The target is a bacterial Gcp-like domain-containing protein, and the sequence shown may be a single domain of it.

Target sequence: MYLLIDNSPNDKIILYYCLDTDWIQSQYERDNRSLMEIVENLLLSINKKLPDLQGLAVVVGKGKFTATRIATTLVNTLSFALKIPVVAVDDFNPNLIKEIKASPVGQYVSAQYSAPANIGGVKQ

Starting binder sequence: DDEKRLEVRIFRLKLLLDRIIEFLERNDDIDDDEVFELFVRILQAFERGNFDKVVEVLEEFEEERA

In silico complex, binder last:
């Protein structure tokens, strides 16, 4: 499955996921709990686990830098742990899977890279 | 036991992620280059299995900002 994290809104967290061909949106109220817990709650609610993730995406360039940094750090960490691709995007796009699959595993995203040249992560 | 190894790896990375996020929330004026450098240093330490070094990296960043 594929997951897009949008931590840019001030009052909510938006997760988009794709199990097969269609993207589904889920929204979560902000609190002091970690973004990672919210992601795991989503996966549990659809009977999935972190190893079921095949690729990741994160929204950058829209929200507060701190919120965006938390989201990019999370997807970079999961990309590292699970050895799956990750991309930064400026918004949801139904063709996102193609972008994710084109990204080499081991490339990471930054909070400031929402432009077309969003590849420039650190290699291990 | 490969399943258990993956579970341990994920658990350790979740603990690490919690520490990084807490740091970012306390230090919202840190620039993106510093955040990326912190991430790289932490992942390099984690890949070598050196969890004491991971804690040192976080403490060093906190000292620099205190």

All structures and binding changes here are computed rather than measured, and each outcome reflects how a prediction rates the modelled interface.

## Variant 1: R9Y and K14E

Swapping R9Y and K14E together in the binder's first helix gives a far poorer predicted binder than the starting design. At the start, binder Arg9 hydrogen-bonds to the backbone of target Phe80 and Ala81, while binder Lys14 lies against target Met36 and forms a salt bridge with Glu40. The variant cannot be placed reliably on the target, so its new contacts are unknown.

Tyrosine lacks arginine's flexible reach and multiple hydrogen-bond donors, and a glutamate at position 14 would face target Glu40 with a like charge. Either could be costly, and their effects cannot be separated. Neither swap is kept.

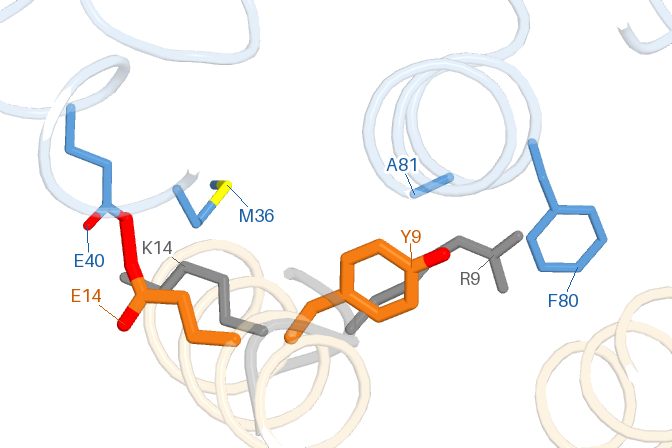
Binder swaps R9Y and K14E near target Met36, Glu40, Phe80 and Ala81, with old side chains in gray, new ones in orange and target residues in blue. Dashes in these pictures mark polar contacts in a single prediction; the text goes by what most predictions agree on, which may be fewer bonds.

## Variant 2: I10L

With I10L, in the first helix, the design is a poorer predicted binder than the start. Binder Ile10 sits against a hydrophobic patch formed by target Leu50, Pro51 and Leu82, and the leucine version yields no dependable bound arrangement. The two side chains are the same size but branch at different carbons, so this patch may select for shape as well as greasiness. Ile10 stays.

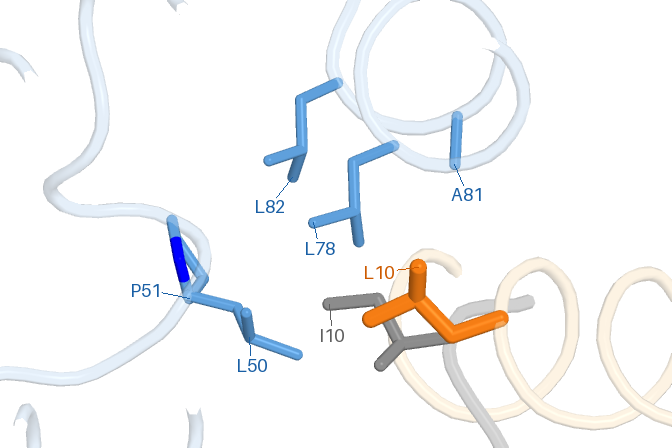
Binder swap I10L beside target Leu50, Pro51, Leu78, Ala81 and Leu82.

## Variant 3: D28P

D28P, in the loop between the binder's first two helices, leaves predicted binding about level with the start. Binder Asp28 rests on target Thr66, whereas the proline only grazes Thr66 and Arg69. Nearby, binder Asp32 gains a hydrogen bond to target Ser110. The loop seems to accept a rigid, uncharged residue here without benefiting from it, and the starting design remains the best so far.

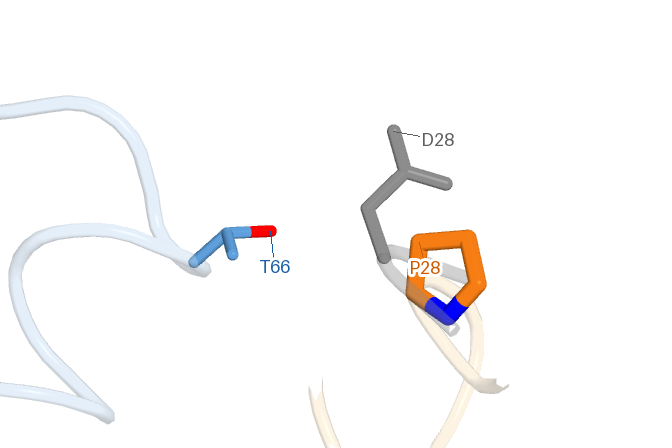
Binder swap D28P next to target Thr66.

## Variant 4: L6E and R9H

The pair L6E and R9H, both early in the first helix, makes a much poorer predicted binder than the start. Binder Leu6 normally covers target Pro51, and Arg9 reaches the backbone of target Phe80 and Ala81. After the swaps, the prediction settles on no trustworthy binding position.

Glutamate would put a charge against a nonpolar proline ring, and histidine may be too short to make arginine's hydrogen bonds. Position 9 again changes alongside a second residue, so its share of the loss is unknown. Both swaps are dropped.

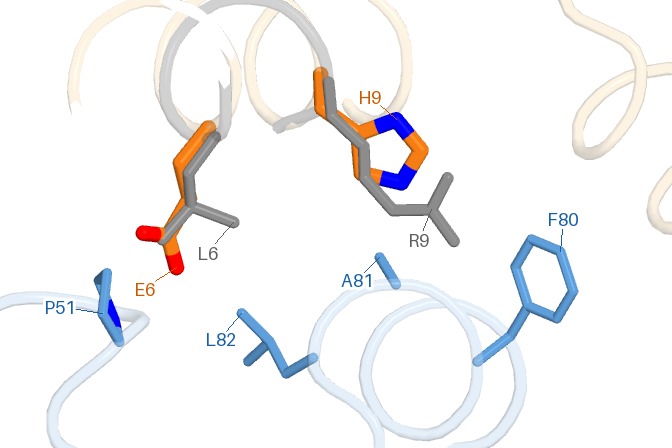
Binder swaps L6E and R9H near target Pro51, Phe80, Ala81 and Leu82.

## Variant 5: L15Q and F39W

Combining L15Q in the first helix with F39W in the second produces a better predicted binder than the start. Binder position 15 has no lasting contact with the target as either leucine or glutamine. Binder Phe39 lies against target Asn76, Thr77 and Tyr108. Tryptophan keeps those contacts, extends to Phe80 and Ile119, and adds a hydrogen bond to Thr77. Elsewhere, binder Asp32 comes to touch target Ala111, and Arg9 loses its bond to the Phe80 backbone.

The larger indole ring, with an NH group that phenylalanine lacks, plausibly suits this mix of aromatic and polar neighbours. That makes F39W the likelier contributor, although it is not tested apart from L15Q. Both swaps are carried forward in the new best design so far.

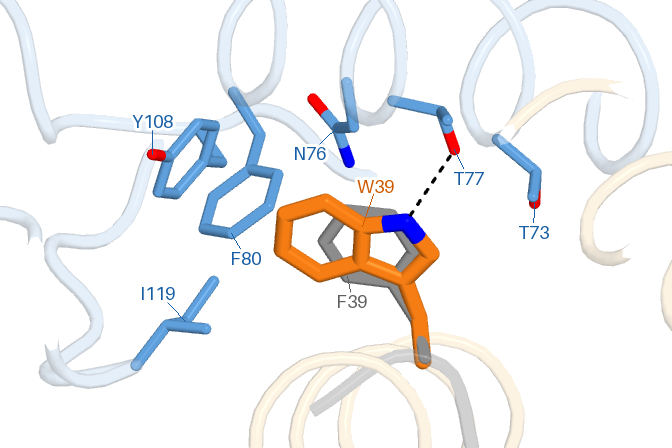
Binder swap F39W among target Thr73, Asn76, Thr77, Phe80, Tyr108 and Ile119.

## Variant 6: R9M

R9M alone is a poorer predicted binder than the best design so far. In that design, binder Arg9 leans on target Phe80. Methionine touches Ala81 instead, and binder Leu13 and Trp39 also lose contact with Phe80.

Methionine is long and flexible like arginine, but has no charge or side-chain hydrogen-bond donor. Arginine's polar tip may help seat the binder around Phe80, even though this particular parent shows no steady bond there. Arg9 is retained.

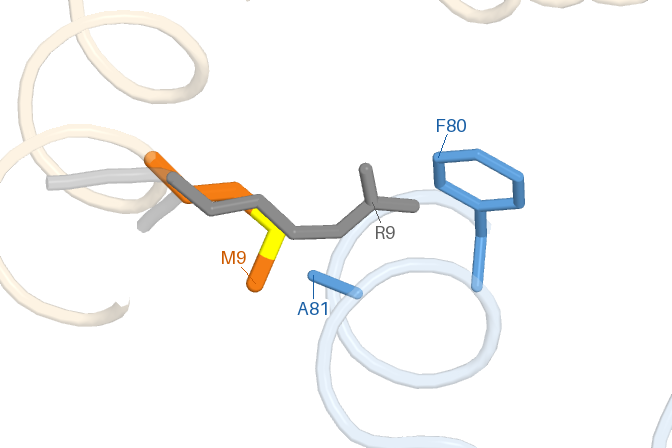
Binder swap R9M beside target Phe80 and Ala81.

## Variant 7: F36L

Putting F36L into the second helix also gives a poorer predicted binder than the best design so far. Binder Phe36 spreads across target Tyr108, Val109, Ala115 and Ala117, while leucine holds no consistent contact with the target. Both residues are hydrophobic, so the loss probably comes from giving up the reach and flat face of the aromatic ring. The swap is discarded.

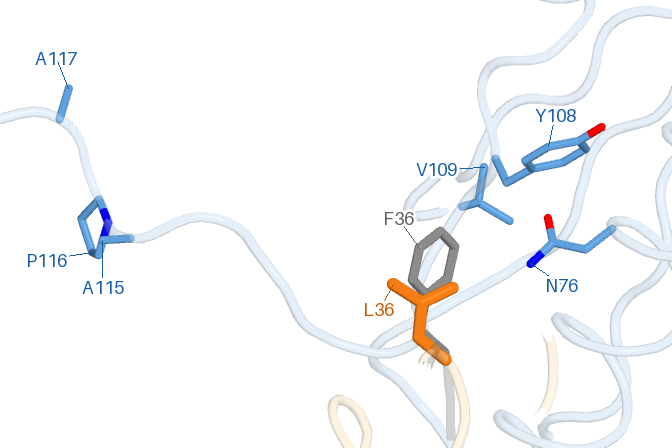
Binder swap F36L near target Asn76, Tyr108, Val109, Ala115, Pro116 and Ala117.

## Variant 8: L43M

L43M, further along the second helix, yields a better predicted binder than the best design so far. At binder position 43, leucine and methionine touch the same target residues, Phe80 and Ile119. The differences appear on the first helix: binder Arg9 regains its hydrogen bond to the Phe80 backbone and shifts its nonpolar contact from Phe80 to Ala81, while Leu13 loses touch with target Thr77.

An unbranched, flexible methionine may fit more easily against the Phe80 ring and let its neighbours settle, though the unchanged partners at position 43 leave the cause uncertain. L43M joins L15Q and F39W in the best design so far.

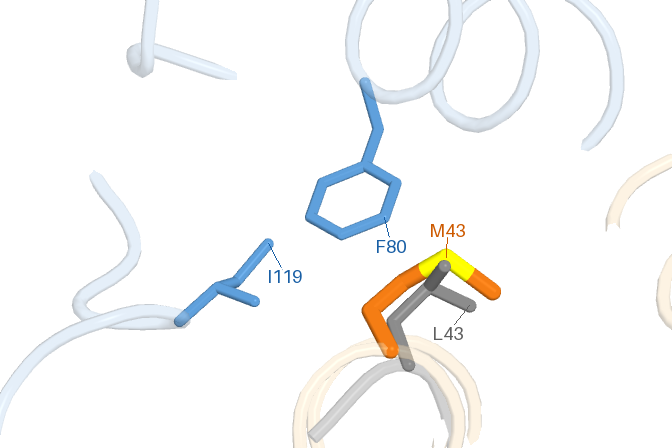
Binder swap L43M against target Phe80 and Ile119.

## Variant 9: D33S

D33S, near the start of the second helix, is neither a better nor a poorer predicted binder than the best design so far. Binder Asp33 hydrogen-bonds to target Tyr113, and serine makes no stable contact. Losing the bond costs little, perhaps because water can satisfy the same groups at the edge of an interface. The swap is not adopted.

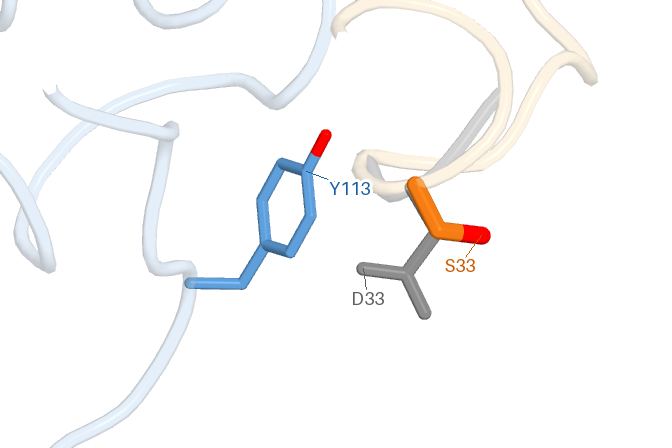
Binder swap D33S near target Tyr113.

## Variant 10: D31A

Predicted binding is essentially unchanged by the loop swap D31A. Binder Asp31 only brushes target Arg69, as does alanine. Binder Ile30 gains contact with Arg69, and Lys14 slips off target Met36. Although an aspartate near an arginine might suggest a useful salt bridge, this charge appears dispensable, and it is binder Asp32 that pairs with Arg69. The best design so far stands.

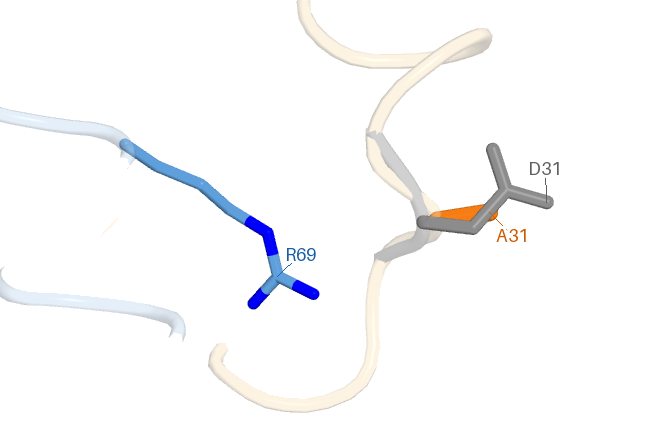
Binder swap D31A next to target Arg69.

## Variant 11: L24I

With L24I, late in the first helix, the design becomes a better predicted binder than the best so far. Binder Leu24 touches target Arg69 and Ile70, while isoleucine keeps only Arg69. The neighbouring binder Glu25 takes up contact with Ile70, and Leu17 loses contact with target Met36.

These changes do not clearly explain the gain. Isoleucine carries its bulk closer to the backbone, which may let this end of the helix sit more comfortably on the target. L24I is carried forward with the three swaps already kept.

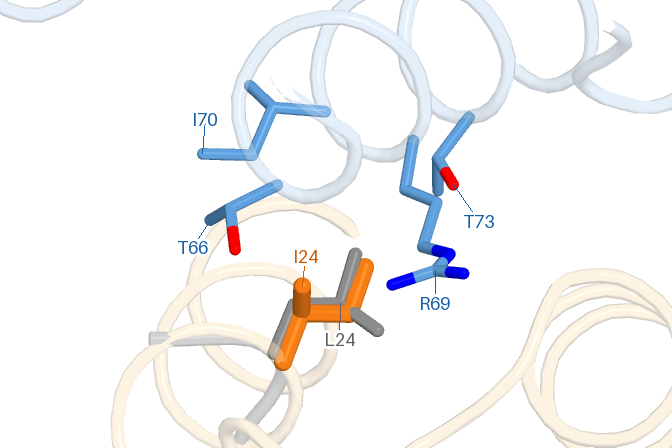
Binder swap L24I near target Thr66, Arg69, Ile70 and Thr73.

## Variant 12: D31T

D31T comes out as an equally good predicted binder, roughly matching the best design so far. Threonine, like aspartate, makes only glancing contact with target Arg69 from the binder's loop. Binder Asp32 and Asp33 gain hydrogen bonds to target Gln112 and Tyr113, respectively, and Phe36 gains contact with Val109, all without a clear benefit. Together with D31A, this suggests that position 31 is permissive. The swap is left out.

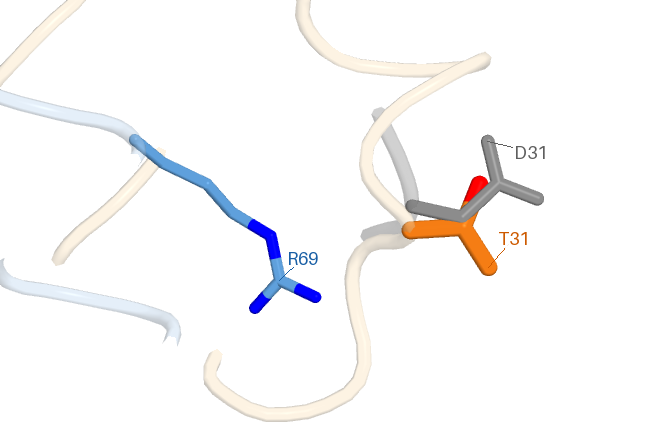
Binder swap D31T next to target Arg69.

## Variant 13: L17I

L17I, in the middle of the first helix, is a far poorer predicted binder than the best design so far. Binder Leu17 nestles against target Thr73, Leu74 and Thr77, but isoleucine reaches only Thr77. Binder Arg9 also loses its nonpolar contact with target Ala81. New contacts from binder Ile10 to target Leu50 and from Leu13 to Thr77 do not compensate.

Leucine's forked tip seems to fill a space that a side chain branched near the backbone cannot. The same exchange is favorable at position 24, so its value depends on the local surface. Leu17 stays.

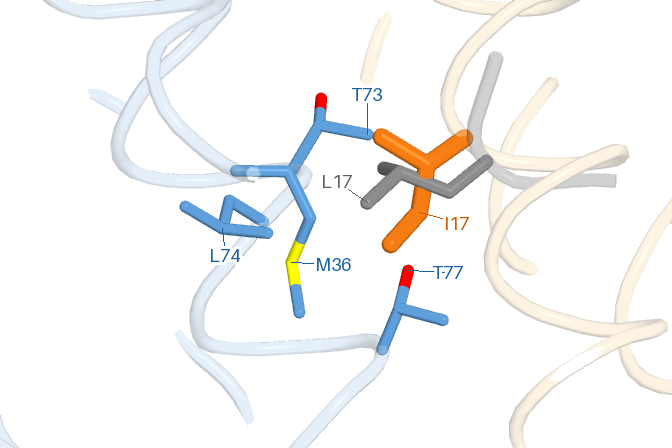
Binder swap L17I among target Met36, Thr73, Leu74 and Thr77.

## Variant 14: R9M and I30A

Pairing R9M in the first helix with I30A in the loop results in a poorer predicted binder than the best design so far. Binder Met9 still touches target Ala81 but cannot make arginine's hydrogen bonds to the backbone of Phe80 and Ala81. Binder Ala30 keeps the bond to target Arg69, which uses the binder's main chain.

The first helix's contacts also shift. Binder Ile10 trades target Pro51 and Leu82 for Leu50, Leu17 trades Thr77 for Met36, and Ile24 gains Thr66. Since R9M is unfavorable alone in an earlier design, it could account for this loss, but the effect of I30A remains unresolved. Neither is kept.

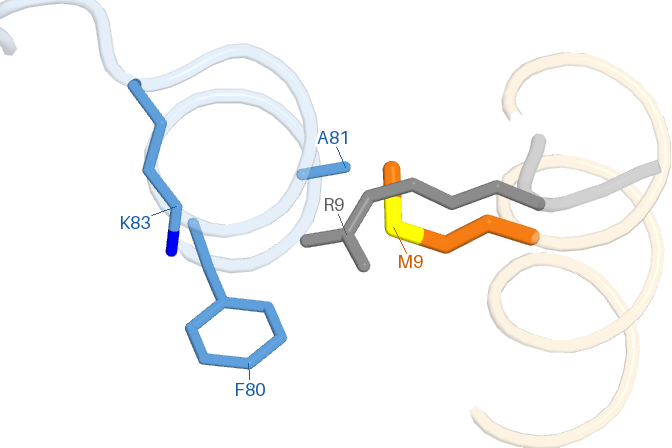
Binder swap R9M near target Phe80, Ala81 and Lys83.

## Variant 15: L17V and E47W

L17V in the first helix and E47W in the second together make a much poorer predicted binder than the best design so far. Binder Val17 keeps target Thr77 but loses Thr73 and Leu74. Binder Trp47 retains glutamate's contact with target Phe80 and adds Ile119 and Gly120. Meanwhile, binder Arg9 loses its bond to the Phe80 backbone and its nonpolar contact with Ala81, and Ile10 moves from target Pro51 to Leu50.

Valine branches near the backbone like isoleucine and loses the same partners, making L17V the likelier cause. E47W is not tested alone, so its own effect is unknown. Both swaps are set aside.

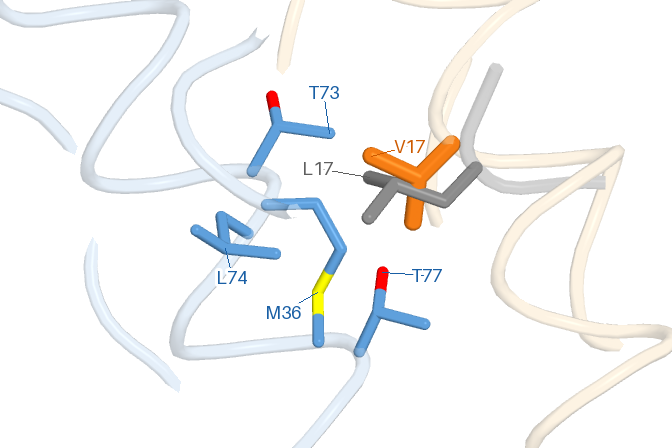
Binder swap L17V among target Met36, Thr73, Leu74 and Thr77.

## Variant 16: D33A

D33A makes no appreciable difference to predicted binding relative to the best design so far. In this background, neither aspartate nor alanine at binder position 33 holds a steady target contact. As with D33S, the result suggests that the intermittent bond to target Tyr113 matters little. The swap is not kept.

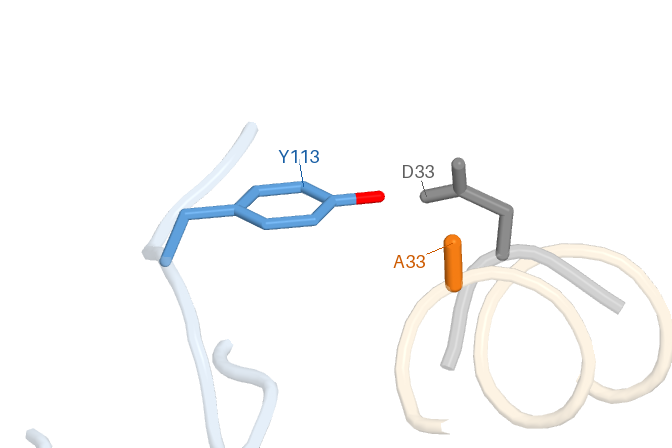
Binder swap D33A near target Tyr113.

## The best design

The best design overall is variant 11, which carries L15Q, L24I, F39W and L43M. It is a far better predicted binder than the start, and its interface is modelled with confidence.

Final binder sequence: DDEKRLEVRIFRLKQLLDRIIEFIERNDDIDDDEVFELWVRIMQAFERGNFDKVVEVLEEFEEERA

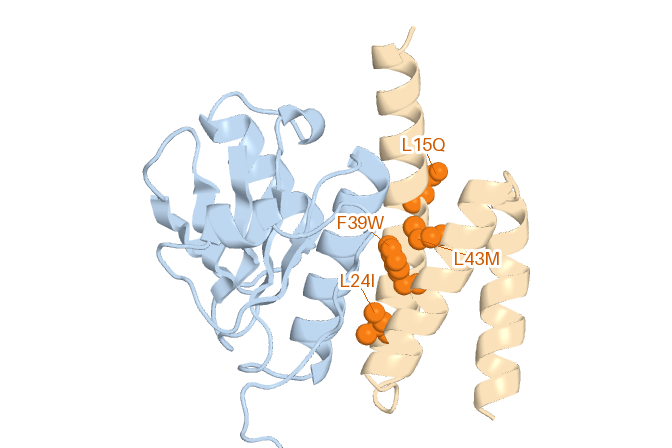
The whole final complex, with the target in pale blue, the binder in pale orange and the side chains that differ from the start as orange spheres.

## What this target wants

The predictions favor two binder helices lying along the target's helical stretch from Arg69 to Leu82. On the first, they favor leucine at binder position 17 against target Thr73, Leu74 and Thr77, isoleucine at 10 against Pro51 and Leu82, and isoleucine at 24 beside Arg69. Arginine is preferred at 9, where it can hydrogen-bond to the backbone of target Phe80 and Ala81.

On the second helix, the predictions favor an aromatic ring at binder position 36 against target Tyr108 and a flexible methionine at 43 against Phe80. Tryptophan at 39 offers both a broad surface and a hydrogen bond to target Thr77, though its gain comes paired with L15Q. The final model also holds salt bridges from binder Lys14 to target Glu40 and from binder Asp32 to target Arg69, neither tested in isolation.

The swaps to avoid, by these predictions, are isoleucine and probably valine at binder position 17, leucine at 10 or 36, and methionine at 9. Acidic residues at 6 and 14 are suspect, but appear only in paired swaps. Binder positions 28, 31 and 33 tolerate the replacements tried, with no predicted gain.